The target is the phosphocarrier protein HPr from Fibrobacterota.

Target sequence: MITKIFTVSNKLGIHARPAGMIVDITGQAKSDVSIVFEGSKANAKSILNVMMLAIPAGSEVKFEIDGDDEELVVQQLEKLFDDHFNEEPC

Starting minibinder sequence: MSRREQVEELVEELFAELRRRFAPHRIASYIAAFRSTAEKLLAGDPIVEDIKNYLRELFELILGEEL

Every structure and binding outcome here is a prediction drawn from a modelled interface, and none has been measured.

With Tyr54→Met/Leu58→Tyr, both in the binder's third helix, the modelled interface deteriorates. In the starting design, Tyr54 hydrogen-bonds to the backbone of target Ile14 and Met51 and lies against target His15 and Met51, while binder Leu58 also touches that methionine. The variant cannot be placed reliably on HPr. Methionine lacks tyrosine's ring and hydroxyl, and a tyrosine at 58 may be too bulky, but the effects cannot be separated. The starting sequence remains the working design.

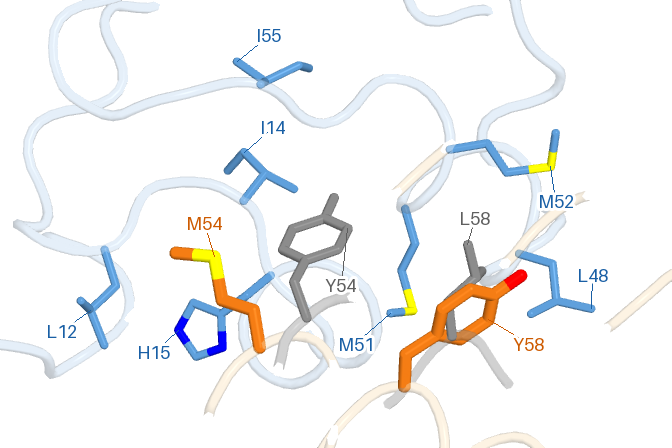
Tyr54→Met/Leu58→Tyr, with old side chains in gray, new ones in orange, and target residues including Ile14, His15 and Met51 in blue. Throughout, dashed lines are the polar contacts of just the one model drawn; only those that persist from model to model count as bonds in the text.

Glu57→Gly, in the same helix, is predicted to be harmful. The binder's glutamate rests against target Ala16 and hydrogen-bonds to its backbone, whereas the glycine variant has no dependable docked position. Glycine removes the side chain and tends to loosen a helix, and either could account for the loss. Glu57 stays.

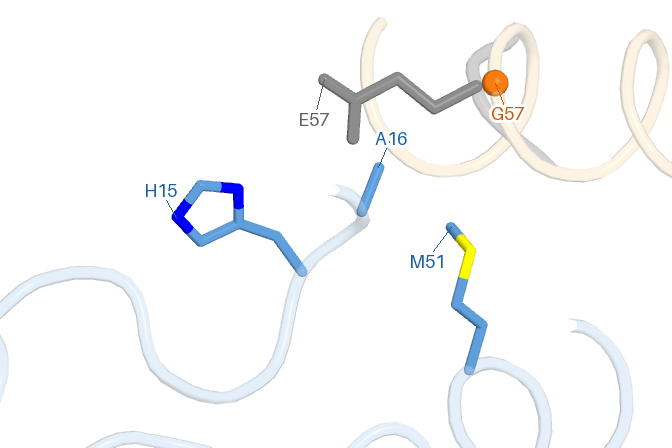
Glu57→Gly beside target His15, Ala16 and Met51.

Phe34→Leu, in the binder's second helix, improves the modelled interface. Neither side chain makes a lasting contact with HPr, so the contacts do not explain the gain. A smaller hydrophobic residue might let the binder's helices settle together differently, though that is conjecture. Leu34 enters the working design.

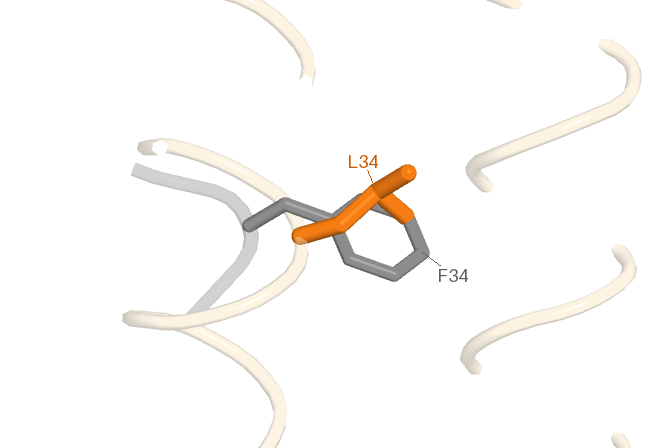
Phe34→Leu, with no target residue near enough to be drawn.

Farther along the second helix, Lys40→Trp is predicted to be very harmful. In the working design, Lys40 hydrogen-bonds to the backbone of target Met52 and leans on target Ala54. With tryptophan, the model finds no convincing complex. A broad, rigid indole probably cannot fit where a slender, flexible chain does, and the lysine is kept.

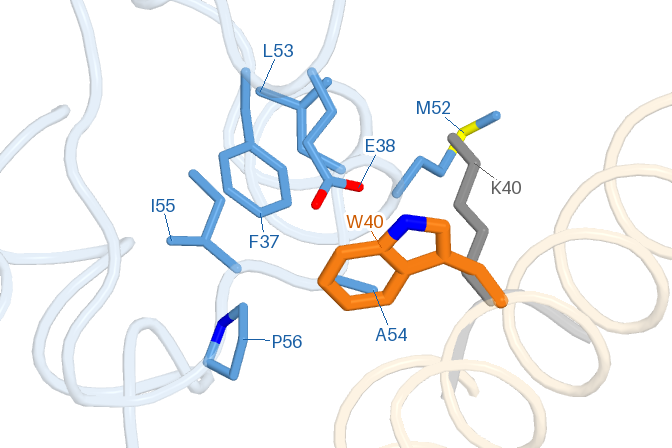
Lys40→Trp, overlaid on the earlier design's pose, near target Met52, Leu53 and Ala54.

Tyr54→Leu makes the modelled interface deteriorate sharply. The binder's tyrosine lies against target His15 and Met51 and bonds to the backbone of target Ile14 and Met51; without it, the docking becomes uncertain. Leucine is hydrophobic but shorter, with no hydroxyl, which suggests that a greasy side chain alone is insufficient here. The mutation is dropped.

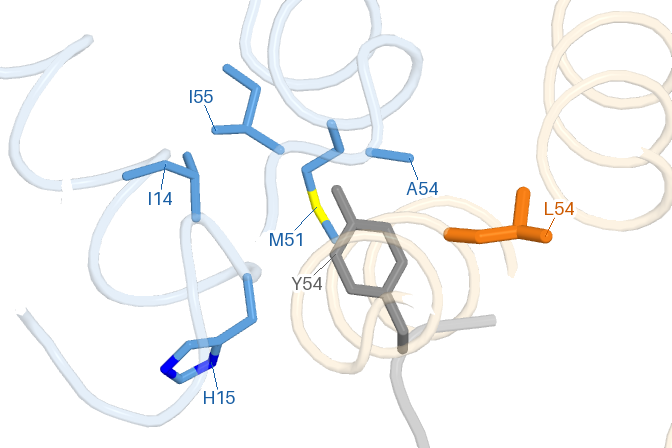
Tyr54→Leu, superposed on the earlier pose, with target Ile14, His15 and Met51.

Glu57→Asp is predicted to be harmless, though it brings no gain. The shorter acid still touches target Ala16 but loses the hydrogen bond to its backbone, while binder Leu58 picks up contacts with target Leu48 and Met52. Either that bond is dispensable or the extra packing compensates for it. The earlier glycine result may therefore reflect more than a missing hydrogen bond. The working design keeps Glu57.

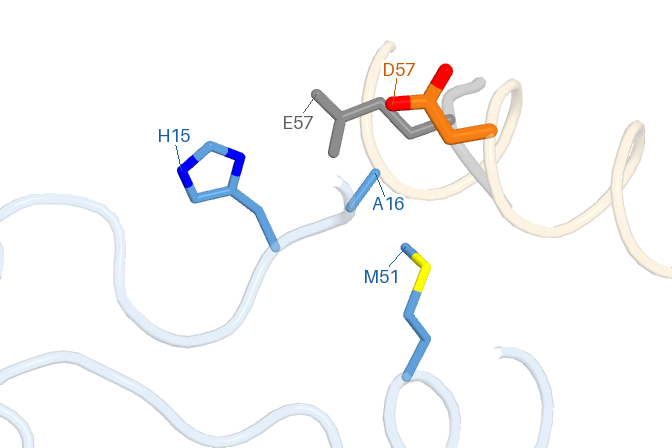
Glu57→Asp next to target His15, Ala16 and Met51.

For Tyr54→Val/Glu65→Lys, the modelled interface deteriorates badly. Binder Tyr54 had engaged target Ile14, His15 and Met51, and binder Glu65, near the end of the third helix, had touched target Leu48. The variant's placement is too doubtful to assign new contacts. Given the leucine result, losing the tyrosine is probably explanation enough, although the charge reversal at 65 may contribute. Neither mutation is retained.

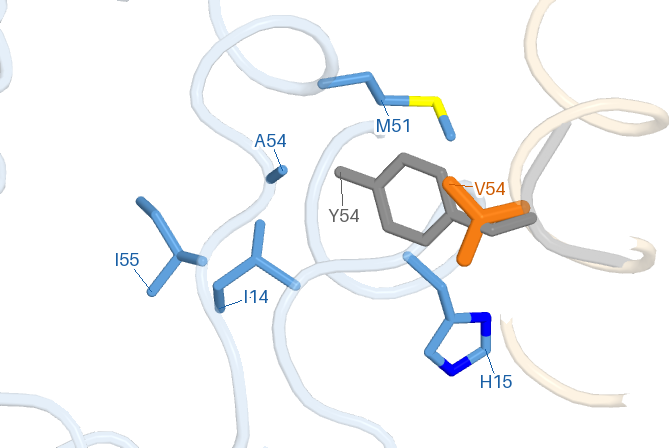
Tyr54→Val, laid onto the earlier pose, among target Ile14, His15 and Met51.

Ala33→Gly, in the second helix, is predicted to be strongly harmful. The binder's alanine sits against target Met52, and once its methyl group is gone, no well-defined complex emerges. That small hydrophobic contact may matter a good deal, or glycine may weaken the helix that presents it. Ala33 remains.

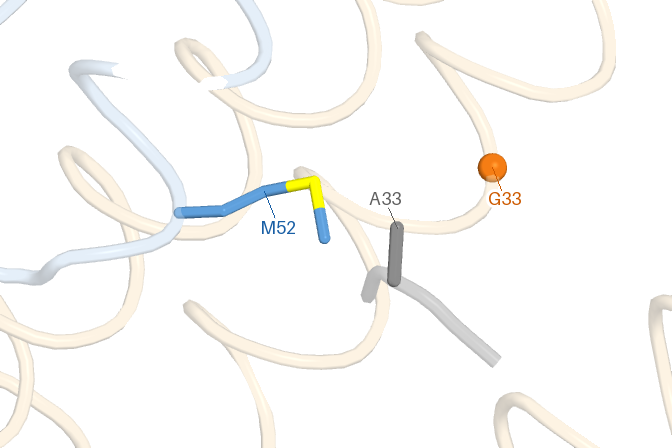
Ala33→Gly, overlaid on the earlier pose, opposite target Met52.

Tyr54→Lys/Leu58→Met brings a large deterioration in the modelled interface. Both original binder residues touch target Met51, and the tyrosine also bonds to the target backbone; the variant has no trustworthy binding position. Lysine can donate hydrogen bonds, but it puts a flexible, charged chain where a flat ring lay against target His15 and Met51. It is the likelier culprit, though this pair cannot establish that, and both mutations are discarded.

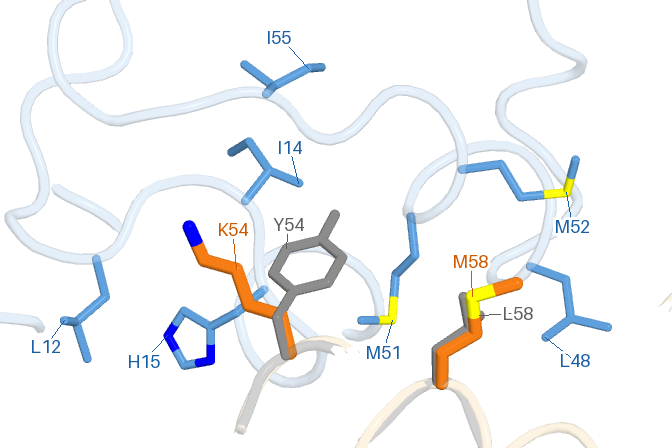
Tyr54→Lys/Leu58→Met, superposed on the earlier pose, with target Ile14, His15, Leu48 and Met51.

Asp50→His is predicted to do considerable harm. Binder Asp50 has no persistent contact with the target, yet the histidine variant cannot be docked with any certainty. The contacts offer no explanation. The aspartate's charge or small size may matter to the binder's local structure, and it stays in the working design.

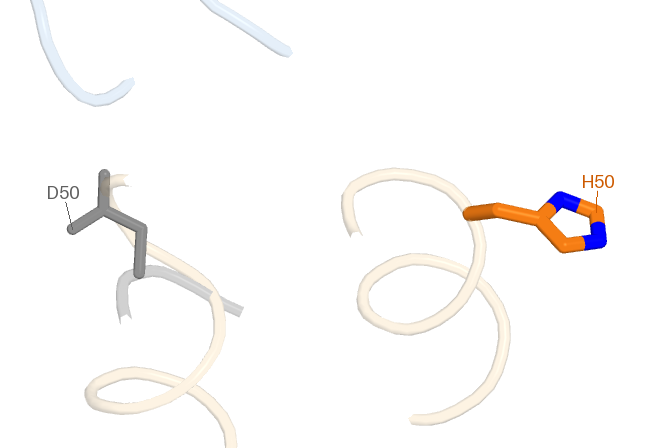
Asp50→His, laid onto the earlier pose, with no target residue close enough to show.

With Asp45→Tyr, in the loop between the binder's second and third helices, the modelled interface improves greatly. The aspartate had no stable contact with HPr. The tyrosine hydrogen-bonds to the backbone of target Leu12 and Ile55 and lies against target Ile55 and Pro56. Elsewhere, binder Tyr54 gains packing against target Ile14, and binder Glu57 gains a hydrogen bond to target His15. Loops often leave backbone groups free to pair, and tyrosine seems to suit these target loops because its ring covers nonpolar surface while carrying a hydroxyl out to the main chain. Tyr45 joins Leu34 in the working design.

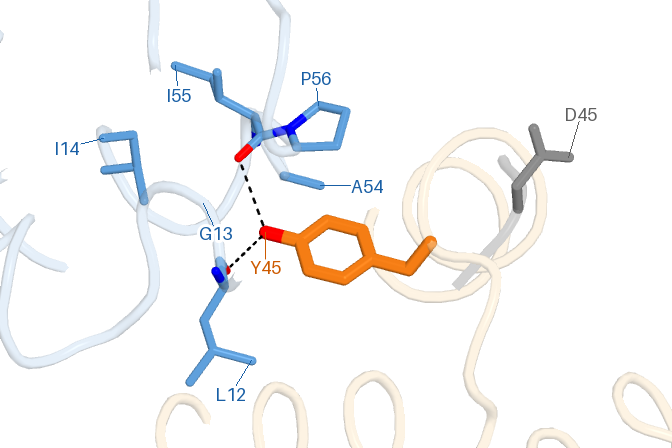
Asp45→Tyr with target Leu12, Ile14, Ile55 and Pro56.

Tyr54→Trp is predicted to be severely harmful. The binder's new indole still touches target Ile14, His15 and Met51 and even reaches target Ala54, but the hydrogen bonds from this position to the target backbone disappear. Binder Tyr45 also loses its packing against target Ile55, although binder Leu58 gains a contact with target Met52. Extra aromatic surface apparently cannot replace a well-placed hydroxyl, and the larger ring may disturb the neighbouring tyrosine. Tyr54 is kept.

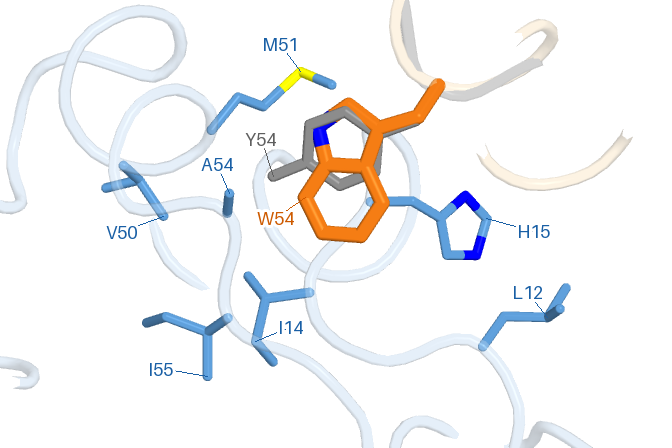
Tyr54→Trp among target Ile14, His15, Met51, Ala54 and Ile55.

Leu61→Val/Glu66→Leu, toward the end of the third helix, is predicted to be helpful. In the working design, binder Leu61 touches only target Ile47, whereas valine meets target Leu48 as well. Binder position 66 makes no sustained target contact before or after. On the second helix, Tyr30 now packs against target Leu48 and Thr37 against target Met52, while binder Glu65 loses its contact with target Leu48. The smaller valine may let the binder sit more snugly on this hydrophobic target helix, but Leu66 could also act indirectly, so the credit belongs to the pair. Both are carried forward.

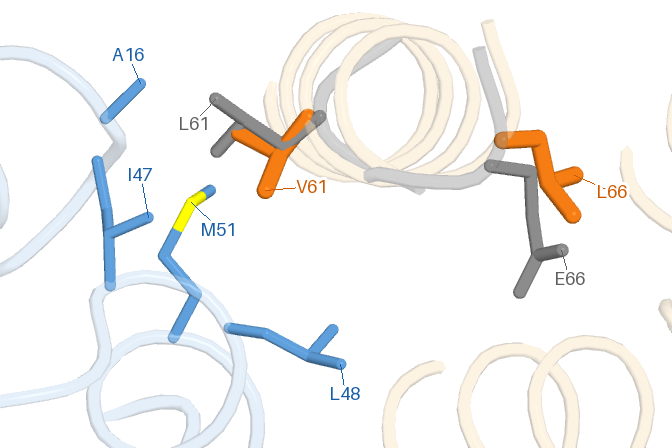
Leu61→Val/Glu66→Leu with target Ala16, Ile47, Leu48 and Met51.

Lys40→Ala/Leu58→Met leaves the modelled interface essentially unchanged. By now binder Lys40 only grazes target Ser40, Met52, Leu53 and Ala54, and alanine likewise just brushes target Met52 and Ala54. Binder Met58 keeps the leucine's contact with target Met51 and adds target Leu48, which binder Ile62 and Glu65 also come to touch. The long lysine seems dispensable in this setting, unless the mutations offset each other. The working design stays as it is.

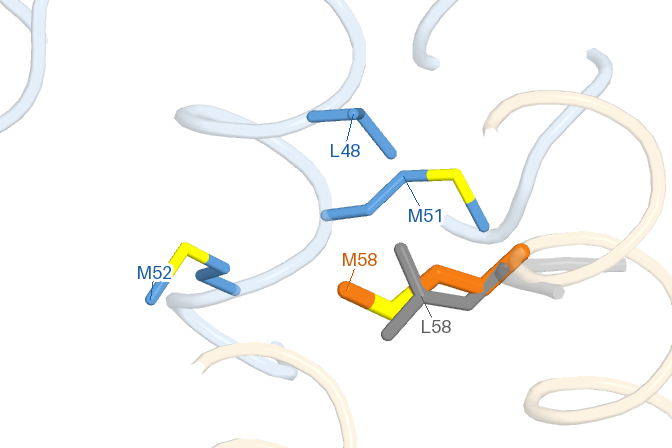
Leu58→Met beside target Leu48, Met51 and Met52.

With Asp50→Ile, the modelled interface deteriorates steeply. The binder's aspartate makes only glancing contact with target Leu12, and the isoleucine variant has no reliable bound arrangement. So faint a contact hardly explains the loss. Since histidine also fares badly here, a small, acidic side chain may be needed for reasons the contacts do not reveal. Asp50 is retained.

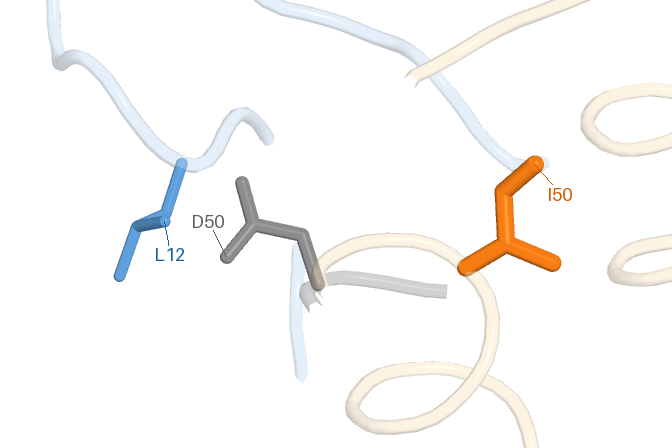
Asp50→Ile, overlaid on the earlier pose, near target Leu12.

Leu58→Met/Leu67→Gln is predicted to be harmless but no better. Binder Met58 touches target Leu48 where the leucine had touched target Met51, and binder Ile62 also settles against target Leu48. The binder's terminal residue, 67, has no regular contact with HPr in either form. Position 58 appears to accept a flexible hydrophobic chain of roughly leucine's size, even with a change of packing partner. Neither mutation is adopted.

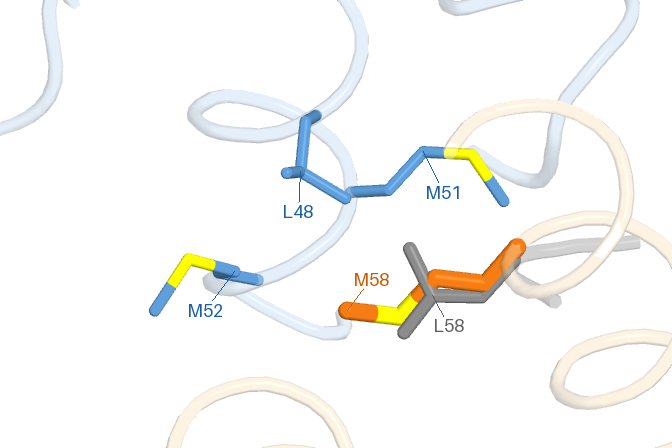
Leu58→Met facing target Leu48, Met51 and Met52.

Tyr54→Arg/Ile62→Leu causes a major deterioration of the modelled interface. The binder's arginine retains only the contact with target His15, giving up the packing and backbone hydrogen bonds at target Ile14 and Met51. Binder Leu62 sits against target Leu48, which the isoleucine merely skimmed. Binder Leu58 also gains target Leu48, and binder Val61 trades target Ile47 for Met51. Meanwhile, binder Tyr45 loses its bond to the backbone of target Leu12, and binder Glu57 its packing against target His15. The loss of Tyr54 is the probable cause, given the other variants at that position, and the pair is set aside.

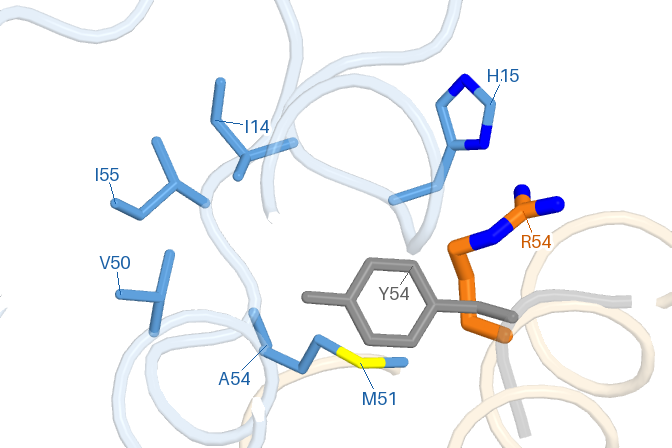
Tyr54→Arg with target Ile14, His15 and Met51.

Lys40→Leu/Leu58→Tyr is predicted to be highly harmful. Beforehand, binder Lys40 lies lightly against the target and binder Leu58 rests on target Met51; afterward, the model cannot settle on a complex. Both variants carrying Tyr58 lose a defined docking, which hints that the ring crowds the target helix. Each includes another mutation, however, and a branched leucine at 40 could be at fault here. The working design is unchanged.

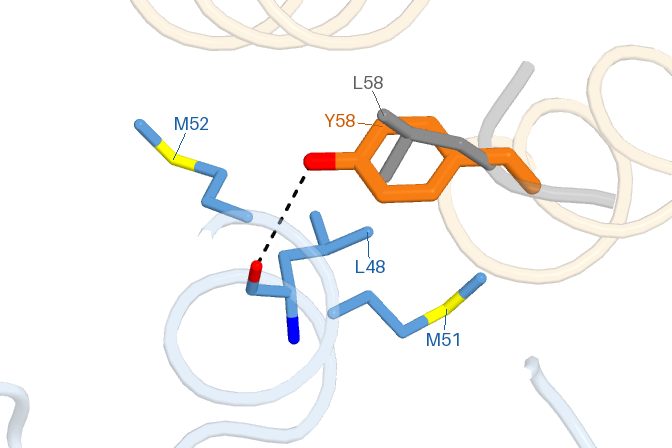
Leu58→Tyr next to target Leu48, Met51 and Met52.

Val61→Asn makes little difference to the modelled interface. The binder's asparagine keeps the contact with target Ile47 but loses target Leu48, against which binder Ile62 and Glu65 now pack. Those neighbours may make up the difference, allowing a compact polar residue at 61. With no gain, Val61 stays.

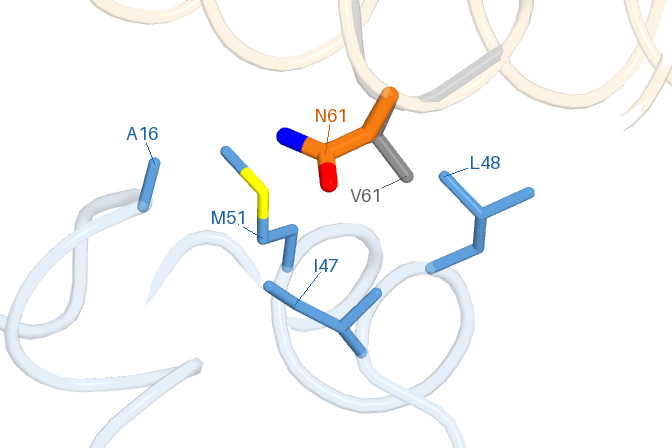
Val61→Asn near target Ala16, Ile47, Leu48 and Met51.

The best design of the series carries Phe34→Leu/Asp45→Tyr/Leu61→Val/Glu66→Leu. Its interface is modelled with confidence and is predicted to be far better than that of the starting design.

Final sequence: MSRREQVEELVEELFAELRRRFAPHRIASYIAALRSTAEKLLAGYPIVEDIKNYLRELFEVILGELL

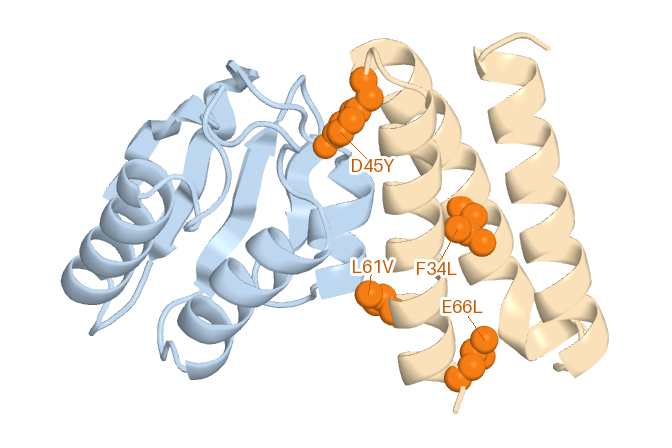
The whole final complex, with the target in pale blue, the binder in pale orange, and side chains that differ from the start as orange spheres.

Against this HPr, the predictions favor a binder that presents tyrosines to the target's backbone. Binder Tyr54 bonds to the main chain of target Ile14 and Met51 while packing against those residues and His15. Every variant that replaces it fares worse, including leucine and tryptophan on their own, so ring, reach and hydroxyl appear to be needed together. Binder Tyr45 applies the same chemistry next door, bonding to the backbone of target Leu12 and Ile55 and covering Ile55 and Pro56. At binder position 57, an acidic side chain suits the region around target His15 and Ala16, with aspartate doing about as well as glutamate.

Around these anchors, the models favor mostly modest, nonpolar side chains over the target's hydrophobic surface. Binder Ala33 and Thr37 meet target Met52, binder Leu41 meets target Ala54, and the larger binder Tyr30 meets target Leu48, though of these only position 33 is varied. Leucine or methionine serves at binder position 58, and a compact valine or asparagine at 61. The predictions also favor binder Leu34 and Asp50, despite little or no target contact, while binder Leu66 is supported only in combination with Val61. They argue against glycine at binder positions 33 and 57, tryptophan at 40, histidine or isoleucine at 50 and, less certainly, leucine at 40 or tyrosine at 58.